Q: The target is a plasmid stabilization system protein from Methanomicrobiales.

Target sequence: MTFAVLFRQSAADFLHSLPEKSQRIITAKLAILRIDPYPGSGGDKERLNTDDTEVFRLHIGRTFTAIYLIHTDRNRVEITHLMTIEQAHKRYGRL

Starting nanobody, numbered sequentially: EVQLVESGGGLVKPGGSLRLSCAASGFTFSDYAMAWFRQAPGKEREFVSAISSNGFTYYADSVKGRFTISRDNAKNSLYLQMNSLRAEDTAVYYCARPEEEGLWMLFPDAGYWGQGTLVTVSS

Computed backbone of the complex, before any changes:
Amino acid sequence: MTFAVLFRQSAADFLHSLPEKSQRIITAKLAILRIDPYPGSGGDKERLNTDDTEVFRLHIGRTFTAIYLIHTDRNRVEITHLMTIEQAHKRYGRL
Amino acid sequence: EVQLVESGGGLVKPGGSLRLSCAASGFTFSDYAMAWFRQAPGKEREFVSAISSNGFTYYADSVKGRFTISRDNAKNSLYLQMNSLRAEDTAVYYCARPEEEGLWMLFPDAGYWGQGTLVTVSS
């Protein structure tokens, strides 16, 4: 039972802009979403309710945040954004 | 139907070069990001390189500087130029396309896959 994890272009661009060590840390953490993308396991996933779509957040250490959608009907996770904690605060407020 | 057919694999000595090709059909090739993955014996399939529909490229750290991904949208073809090959590059290499336009593959998940082409680097 696994989920396909796919990236929007901007999330892929952000990942590749980072140092090698950061890339490894982020990809290792994102691999968790392949097994269980829902909040309530692991303690670092949260649902961000927006008006139109179910949006989720994964904290990656103390530095990065991934924003993602779950397409349950296709067992698919779409990483829409990858950003720093500071960027996430600016975009979504303090969560 | 979406079809991806890899070719160009073979036996090569360490330090050698190979160029892999992937012929794509059954979809508008220029609209999709494309990727190469590889699977060594006893290991999981792993990301090698990807190229966006806009030509932006990414590489796994282990191949960066040695491998070059490219595409020819007029020929519906994806390429991987592999230089300075090492024993650890020995694997079956797969061409892959994500399920939808505008998406990008980093993990060997659901999508469209070729049958693979074997690259053996042997000293």
């Amino acid at each position: 039972m696994t989920f396909a994890v796919l990236f929007r272009q901007s999330a892929a661009d952000f990942l590749h802009s980072l140092p090698e060590k950061s890339q490894r840390i982020i990809t290792a953490k994102l691999a968790i979403l392949r097994i269980d993308p829902y909040p309530g396991s692991g303690g670092d996933k949260e649902r961000l309710n927006t008006d139109d779509t179910e949006v989720f957040r994964l904290h990656i250490g103390r530095t990065f945040t991934a924003i993602y959608l779950i397409h349950t009907d296709r067992n698919r996770v779409e990483i829409t954004h990858l950003m720093t904690i500071e960027q996430a605060h600016k975009r979504y407020g303090r969560l | 139907e979406v079809q991806l057919v890899e070719s160009g694999g073979g036996l090569v000595k360490p330090g050698g070069s190979l160029r892999l090709s992937c012929a794509a059909s059954g979809f508008t090739f220029s609209d999709y990001a494309m990727a190469w993955f590889r699977q060594a014996p006893g290991k999981e399939r792993e990301f090698v390189s990807a190229i966006s529909s806009n030509g932006f490229t990414y590489y796994a750290d282990s191949v960066k500087g040695r491998f070059t991904i490219s595409r020819d949208n007029a020929k519906n073809s994806l390429y991987l130029q592999m230089n300075s090959l090492r024993a650890e590059d020995t694997a079956v290499y797969y061409c892959a396309r994500p399920e939808e336009e505008g998406l990008w593959m980093l993990f060997p998940d659901a999508g469209y896959w070729g049958q693979g082409t074997l690259v053996t680097v042997s000293s």

A: All structures and effects on binding discussed here are computed predictions, presumably reasonable but not measured.

Q: What does S52Y/F56T/Y58T in the binder's CDR2 do?

A: Predicted binding is greatly reduced. Binder Y58 originally lies against target A12, D13 and H16 and hydrogen-bonds to D13, while S52 and F56 only graze the target. The variant cannot be placed reliably. Losing the Y58 ring is a plausible cause, but the three mutations are not separated.

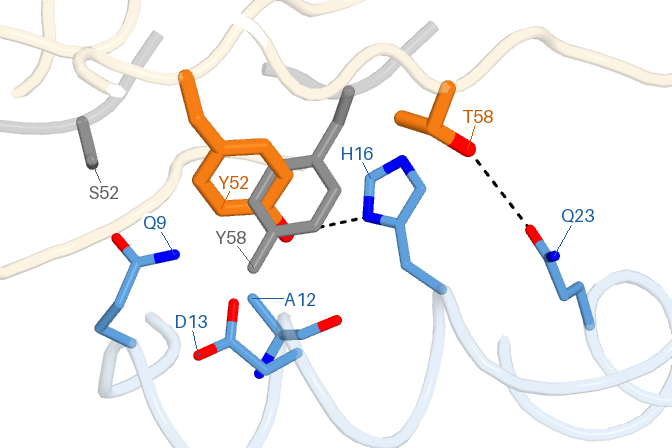
Y58T and S52Y near target Q9, A12, D13 and H16, with old side chains gray, new ones orange and target residues blue. In every panel, a dashed line is a polar contact in that particular model; the text follows the consensus of the predictions, so the two can differ.

Q: What about E100W in CDR3?

A: This variant is expected to be a much weaker binder than the start. Binder E100 forms salt bridges with target R74 and R76. With tryptophan, no convincing binding mode emerges, probably because a bulky neutral ring cannot replace that charge pairing.

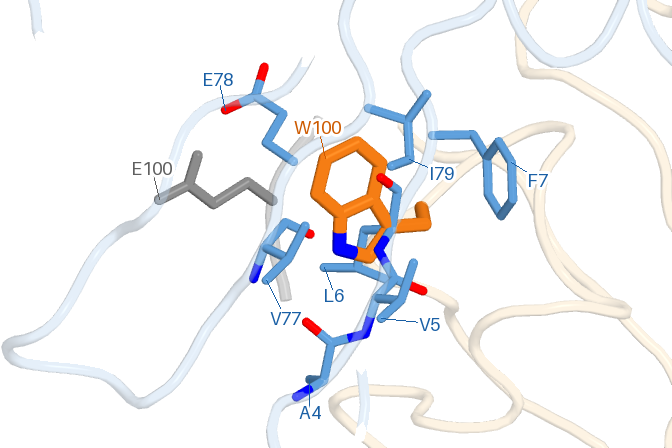
E100W overlaid on the earlier pose, near target L6, F7 and E78.

Q: And Y59H/E100D/L106K?

A: Predicted affinity decreases sharply, so the start remains the running best. Before mutation, binder Y59 brushes target H16, E100 reaches the arginines, and L106 rests on target F7 and T27. The new contacts are uncertain. A shorter acid or a charge on that largely nonpolar patch could each be costly.

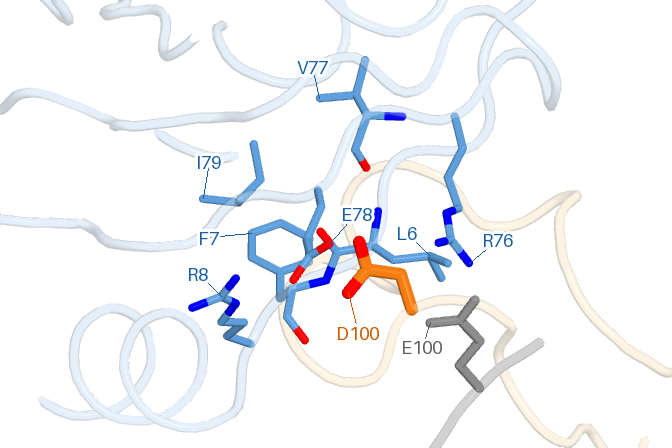
E100D overlaid on the earlier pose, near target R8, R76 and E78.

Q: How does L103E/W104V/A110G in CDR3 fare?

A: Predicted binding is improved, making this the running best. Binder E103 keeps leucine's contact with target L6 and trades packing against R8 and E78 for a salt bridge to R76, though it sits near the like-charged E78. Binder V104 retains the backbone hydrogen bond to target F7 and touches Q9 and A12, while position 110 still skims target A4. Binder G102 gains a backbone hydrogen bond with target Q9, and binder D109 loses its bond to target V5. This comparison cannot credit any single mutation.

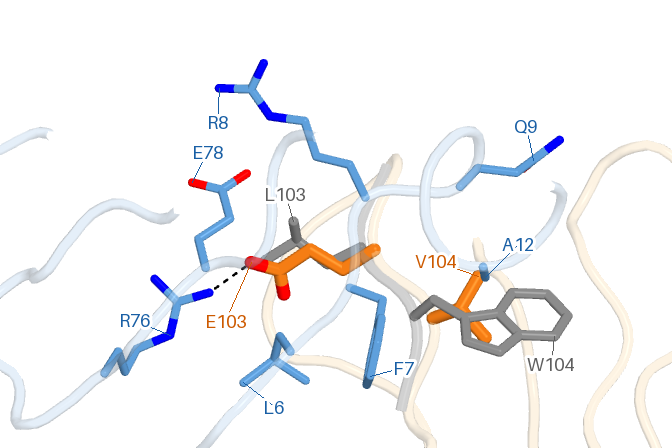
W104V and L103E among target L6, F7, A12, R76 and E78.

Q: What happens on adding S52L/E99Q/P108Q?

A: It is predicted to impair binding severely. In the running best, binder S52 contacts target Q9, E99 pairs with target R76, and P108 grazes target R34. The variant has no dependable placement. Charge loss or crowding at position 52 might contribute, as might losing proline's stiffness.

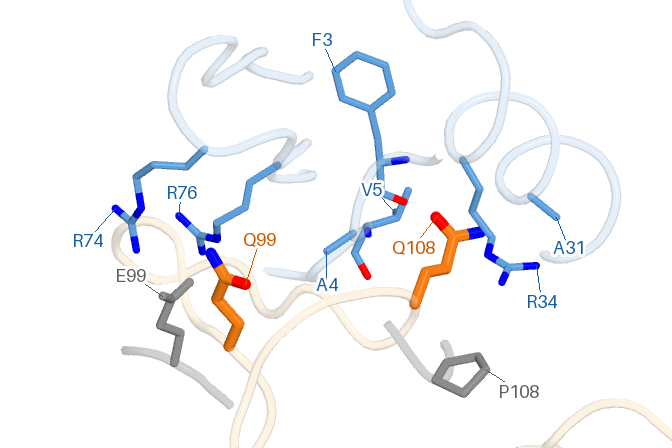
P108Q and E99Q overlaid on the earlier pose, near target R34, R74 and R76.

Q: What does D109E in CDR3 do?

A: Predicted affinity decreases. Either acid contacts target A4 and forms a salt bridge with R34, and glutamate adds packing against that arginine. The contacts do not explain the decline.

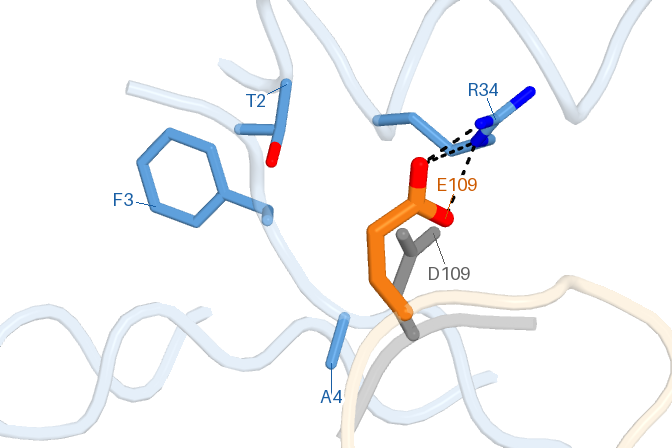
D109E beside target A4 and R34.

Q: And restoring tryptophan with V104W?

A: That is expected to reduce affinity, so valine stays. Tryptophan keeps the backbone bond and adds packing against target F7. However, binder Y58 loses its contact with target A12 and a hydrogen bond to D13, engaging Q23 instead, and binder K64 replaces D61 against target E20. The large ring may push the neighboring interface out of position.

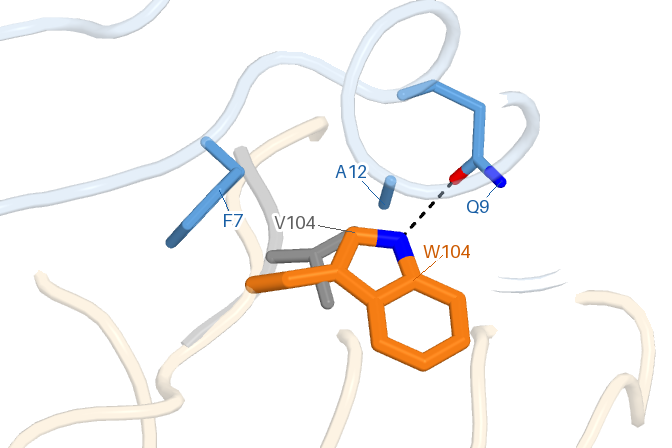
V104W beside target F7, Q9 and A12.

Q: How about E103D/V104L/P108Y?

A: A far weaker binder is expected, with no trustworthy model of its contacts. The mutations shorten the acid that reaches target R76, reshape the side chain against target Q9 and A12, and replace the proline near target R34 with a large ring. Any of these could be responsible.

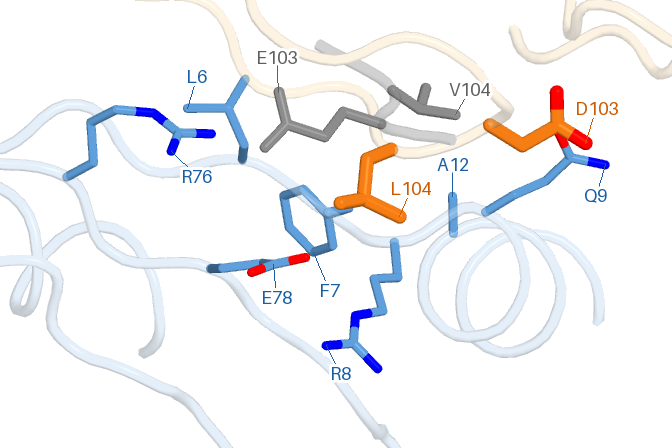
V104L and E103D overlaid on the earlier pose, near target F7, A12 and R76.

Q: What comes of E99Y/E100Q/P108Y?

A: Predicted binding is strongly reduced, and the complex becomes uncertain. Both binder glutamates that pair with the target's R74 and R76 patch are neutralized. That suggests the charges matter, although the proline replacement could also contribute.

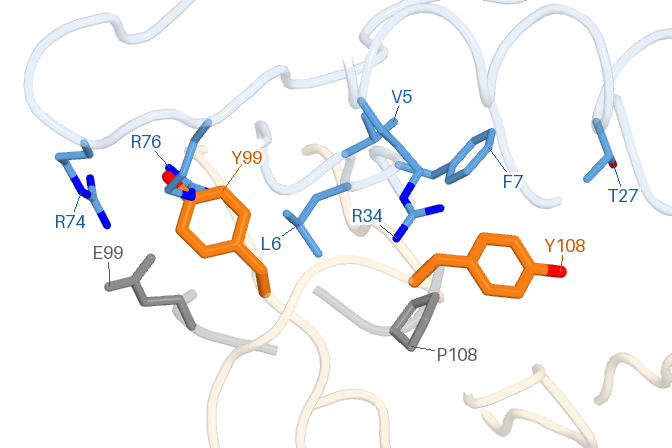
P108Y and E99Y overlaid on the earlier pose, near target R34, R74 and R76.

Q: And T57Q in CDR2?

A: Predicted binding is essentially unchanged. Neither side chain makes a lasting contact with the target, which probably explains the tolerance. The running best keeps threonine.

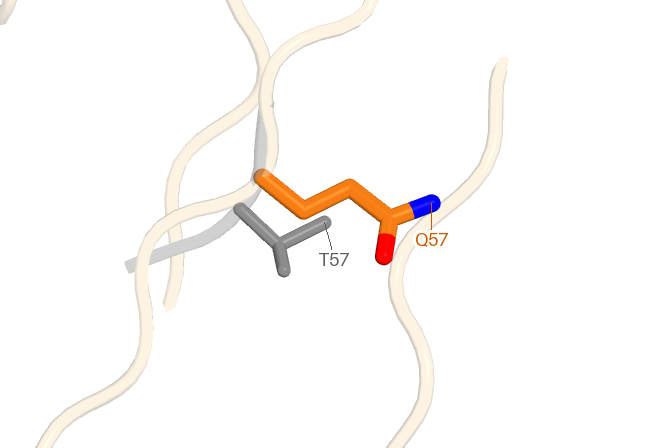
T57Q, with no target residue close enough to draw.

Q: What about restoring leucine with E103L?

A: Predicted affinity increases, and the mutation is carried forward. Binder position 103 gives up its salt bridge to target R76 but now lies against R8 and E78 as well as L6. Broader packing and relief from repulsion by target E78 seem to outweigh the lost charge pair.

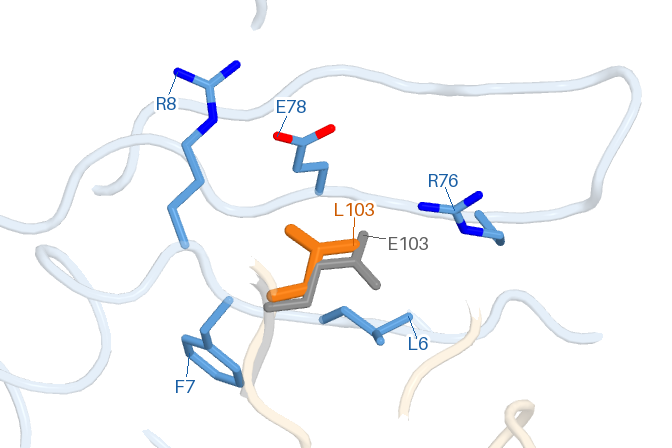
E103L among target L6, R8, R76 and E78.

Q: How does F56S in CDR2 compare?

A: It is expected to enhance affinity, and it joins the running best. Both side chains only brush target Q9 and D13, so the contacts offer no clear reason. A small polar residue may simply suit this polar spot better.

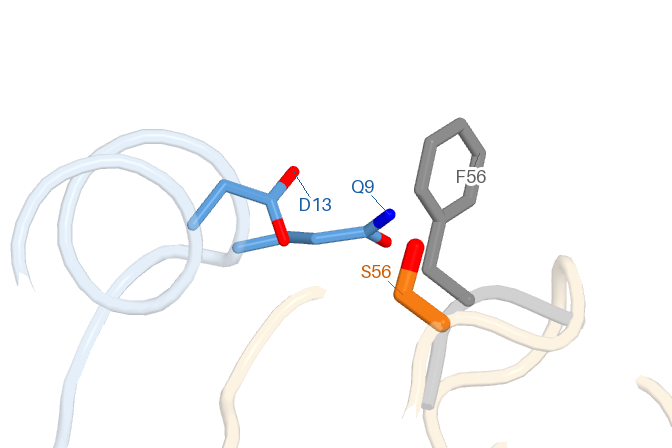
F56S beside target Q9 and D13.

Q: What does L103A do?

A: Predicted affinity decreases steeply, so leucine stays. Alanine still touches target L6 but no longer reaches R8 or E78. Binder E100 gains packing against target R76, apparently too little to make up for the surface a methyl group leaves uncovered.

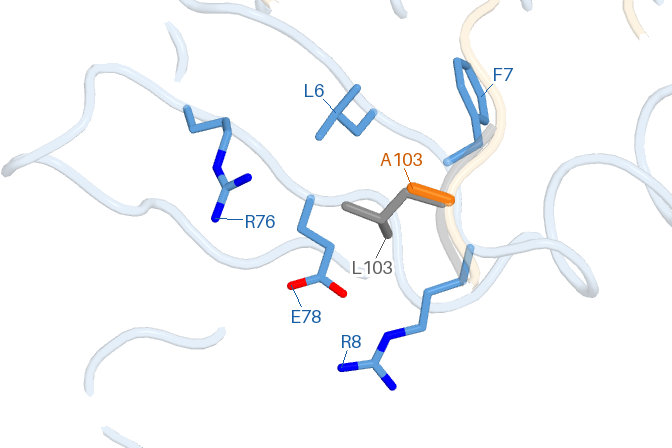
L103A among target L6, R8 and E78.

Q: And S52Y by itself?

A: This is expected to be a weaker binder. Tyrosine keeps serine's contact with target Q9 and extends to A12, while binder Y58 loses its own contact there. The two rings may compete for the same space on the target helix.

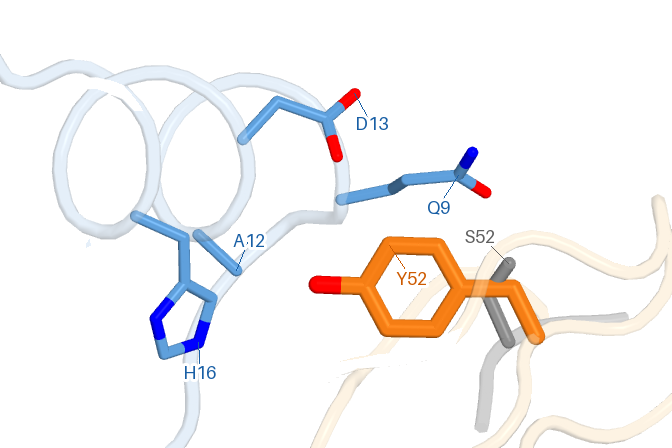
S52Y near target Q9, A12, D13 and H16.

Q: How does L103V fare?

A: Predicted binding is about the same, and leucine is retained. Valine holds on to target L6 and E78 and touches F7 in place of R8. Either branched nonpolar side chain seems to cover this strand surface adequately.

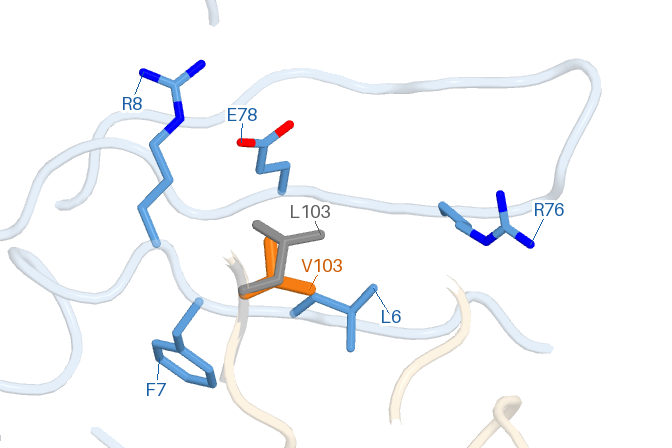
L103V among target L6, F7, R8 and E78.

Q: What about V104I?

A: It is predicted to improve binding and becomes the running best. Isoleucine preserves the backbone bond to target F7 and the contact with A12, though not Q9. Binder P98 and M105 now settle against target L6, and binder E100 against target R76, while binder E99 loses its salt bridge. The extra carbon may help the loop seat more snugly.

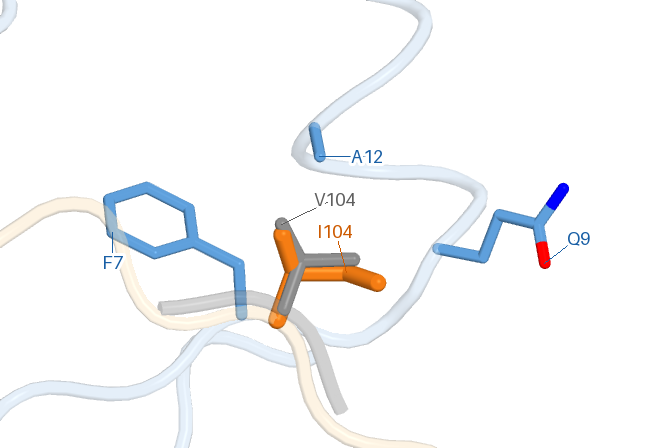
V104I beside target F7, Q9 and A12.

Q: Which design ranks highest overall?

A: The one carrying F56S/W104I/A110G, which is expected to be a much stronger binder than the start. A110G is never assessed alone.

Its sequence: EVQLVESGGGLVKPGGSLRLSCAASGFTFSDYAMAWFRQAPGKEREFVSAISSNGSTYYADSVKGRFTISRDNAKNSLYLQMNSLRAEDTAVYYCARPEEEGLIMLFPDGGYWGQGTLVTVSS

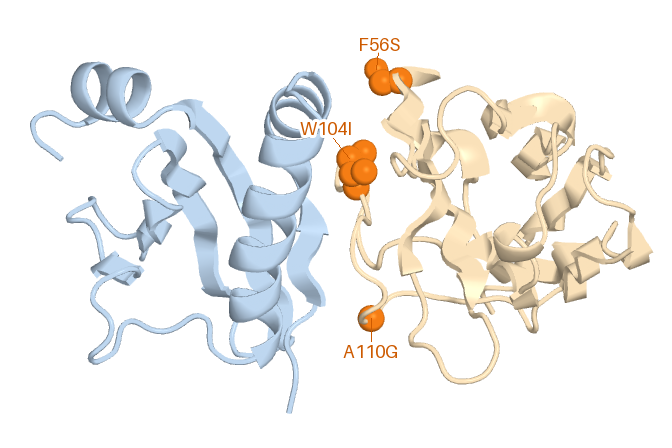
The final complex, with the target pale blue, the binder pale orange and side chains differing from the start as orange spheres.

Q: What does this target want from a binder?

A: The predictions favor a hydrophobic CDR3 flanked by acids. Position 103 suits leucine or valine over target L6. Position 104 bonds through its backbone to target F7 and favors isoleucine over valine, and valine over tryptophan. Binder L106 also meets target F7, and F107, never varied, spans target V5, F7, T27, L30, A31 and R34. On either side, binder E100 pairs with target R76, and D109 with target R34.

In CDR2, the predictions favor Y58 against target A12, D13 and H16, with serines at 52 and 56. Binder N54 and S56 hydrogen-bond to target Q9 in the final model.

They disfavor aromatic rings at binder positions 52, 56, 100 and 104, alanine or glutamate at 103, and a longer acid at 109. Replacing P108 also warrants caution, although that evidence comes only from combined mutations.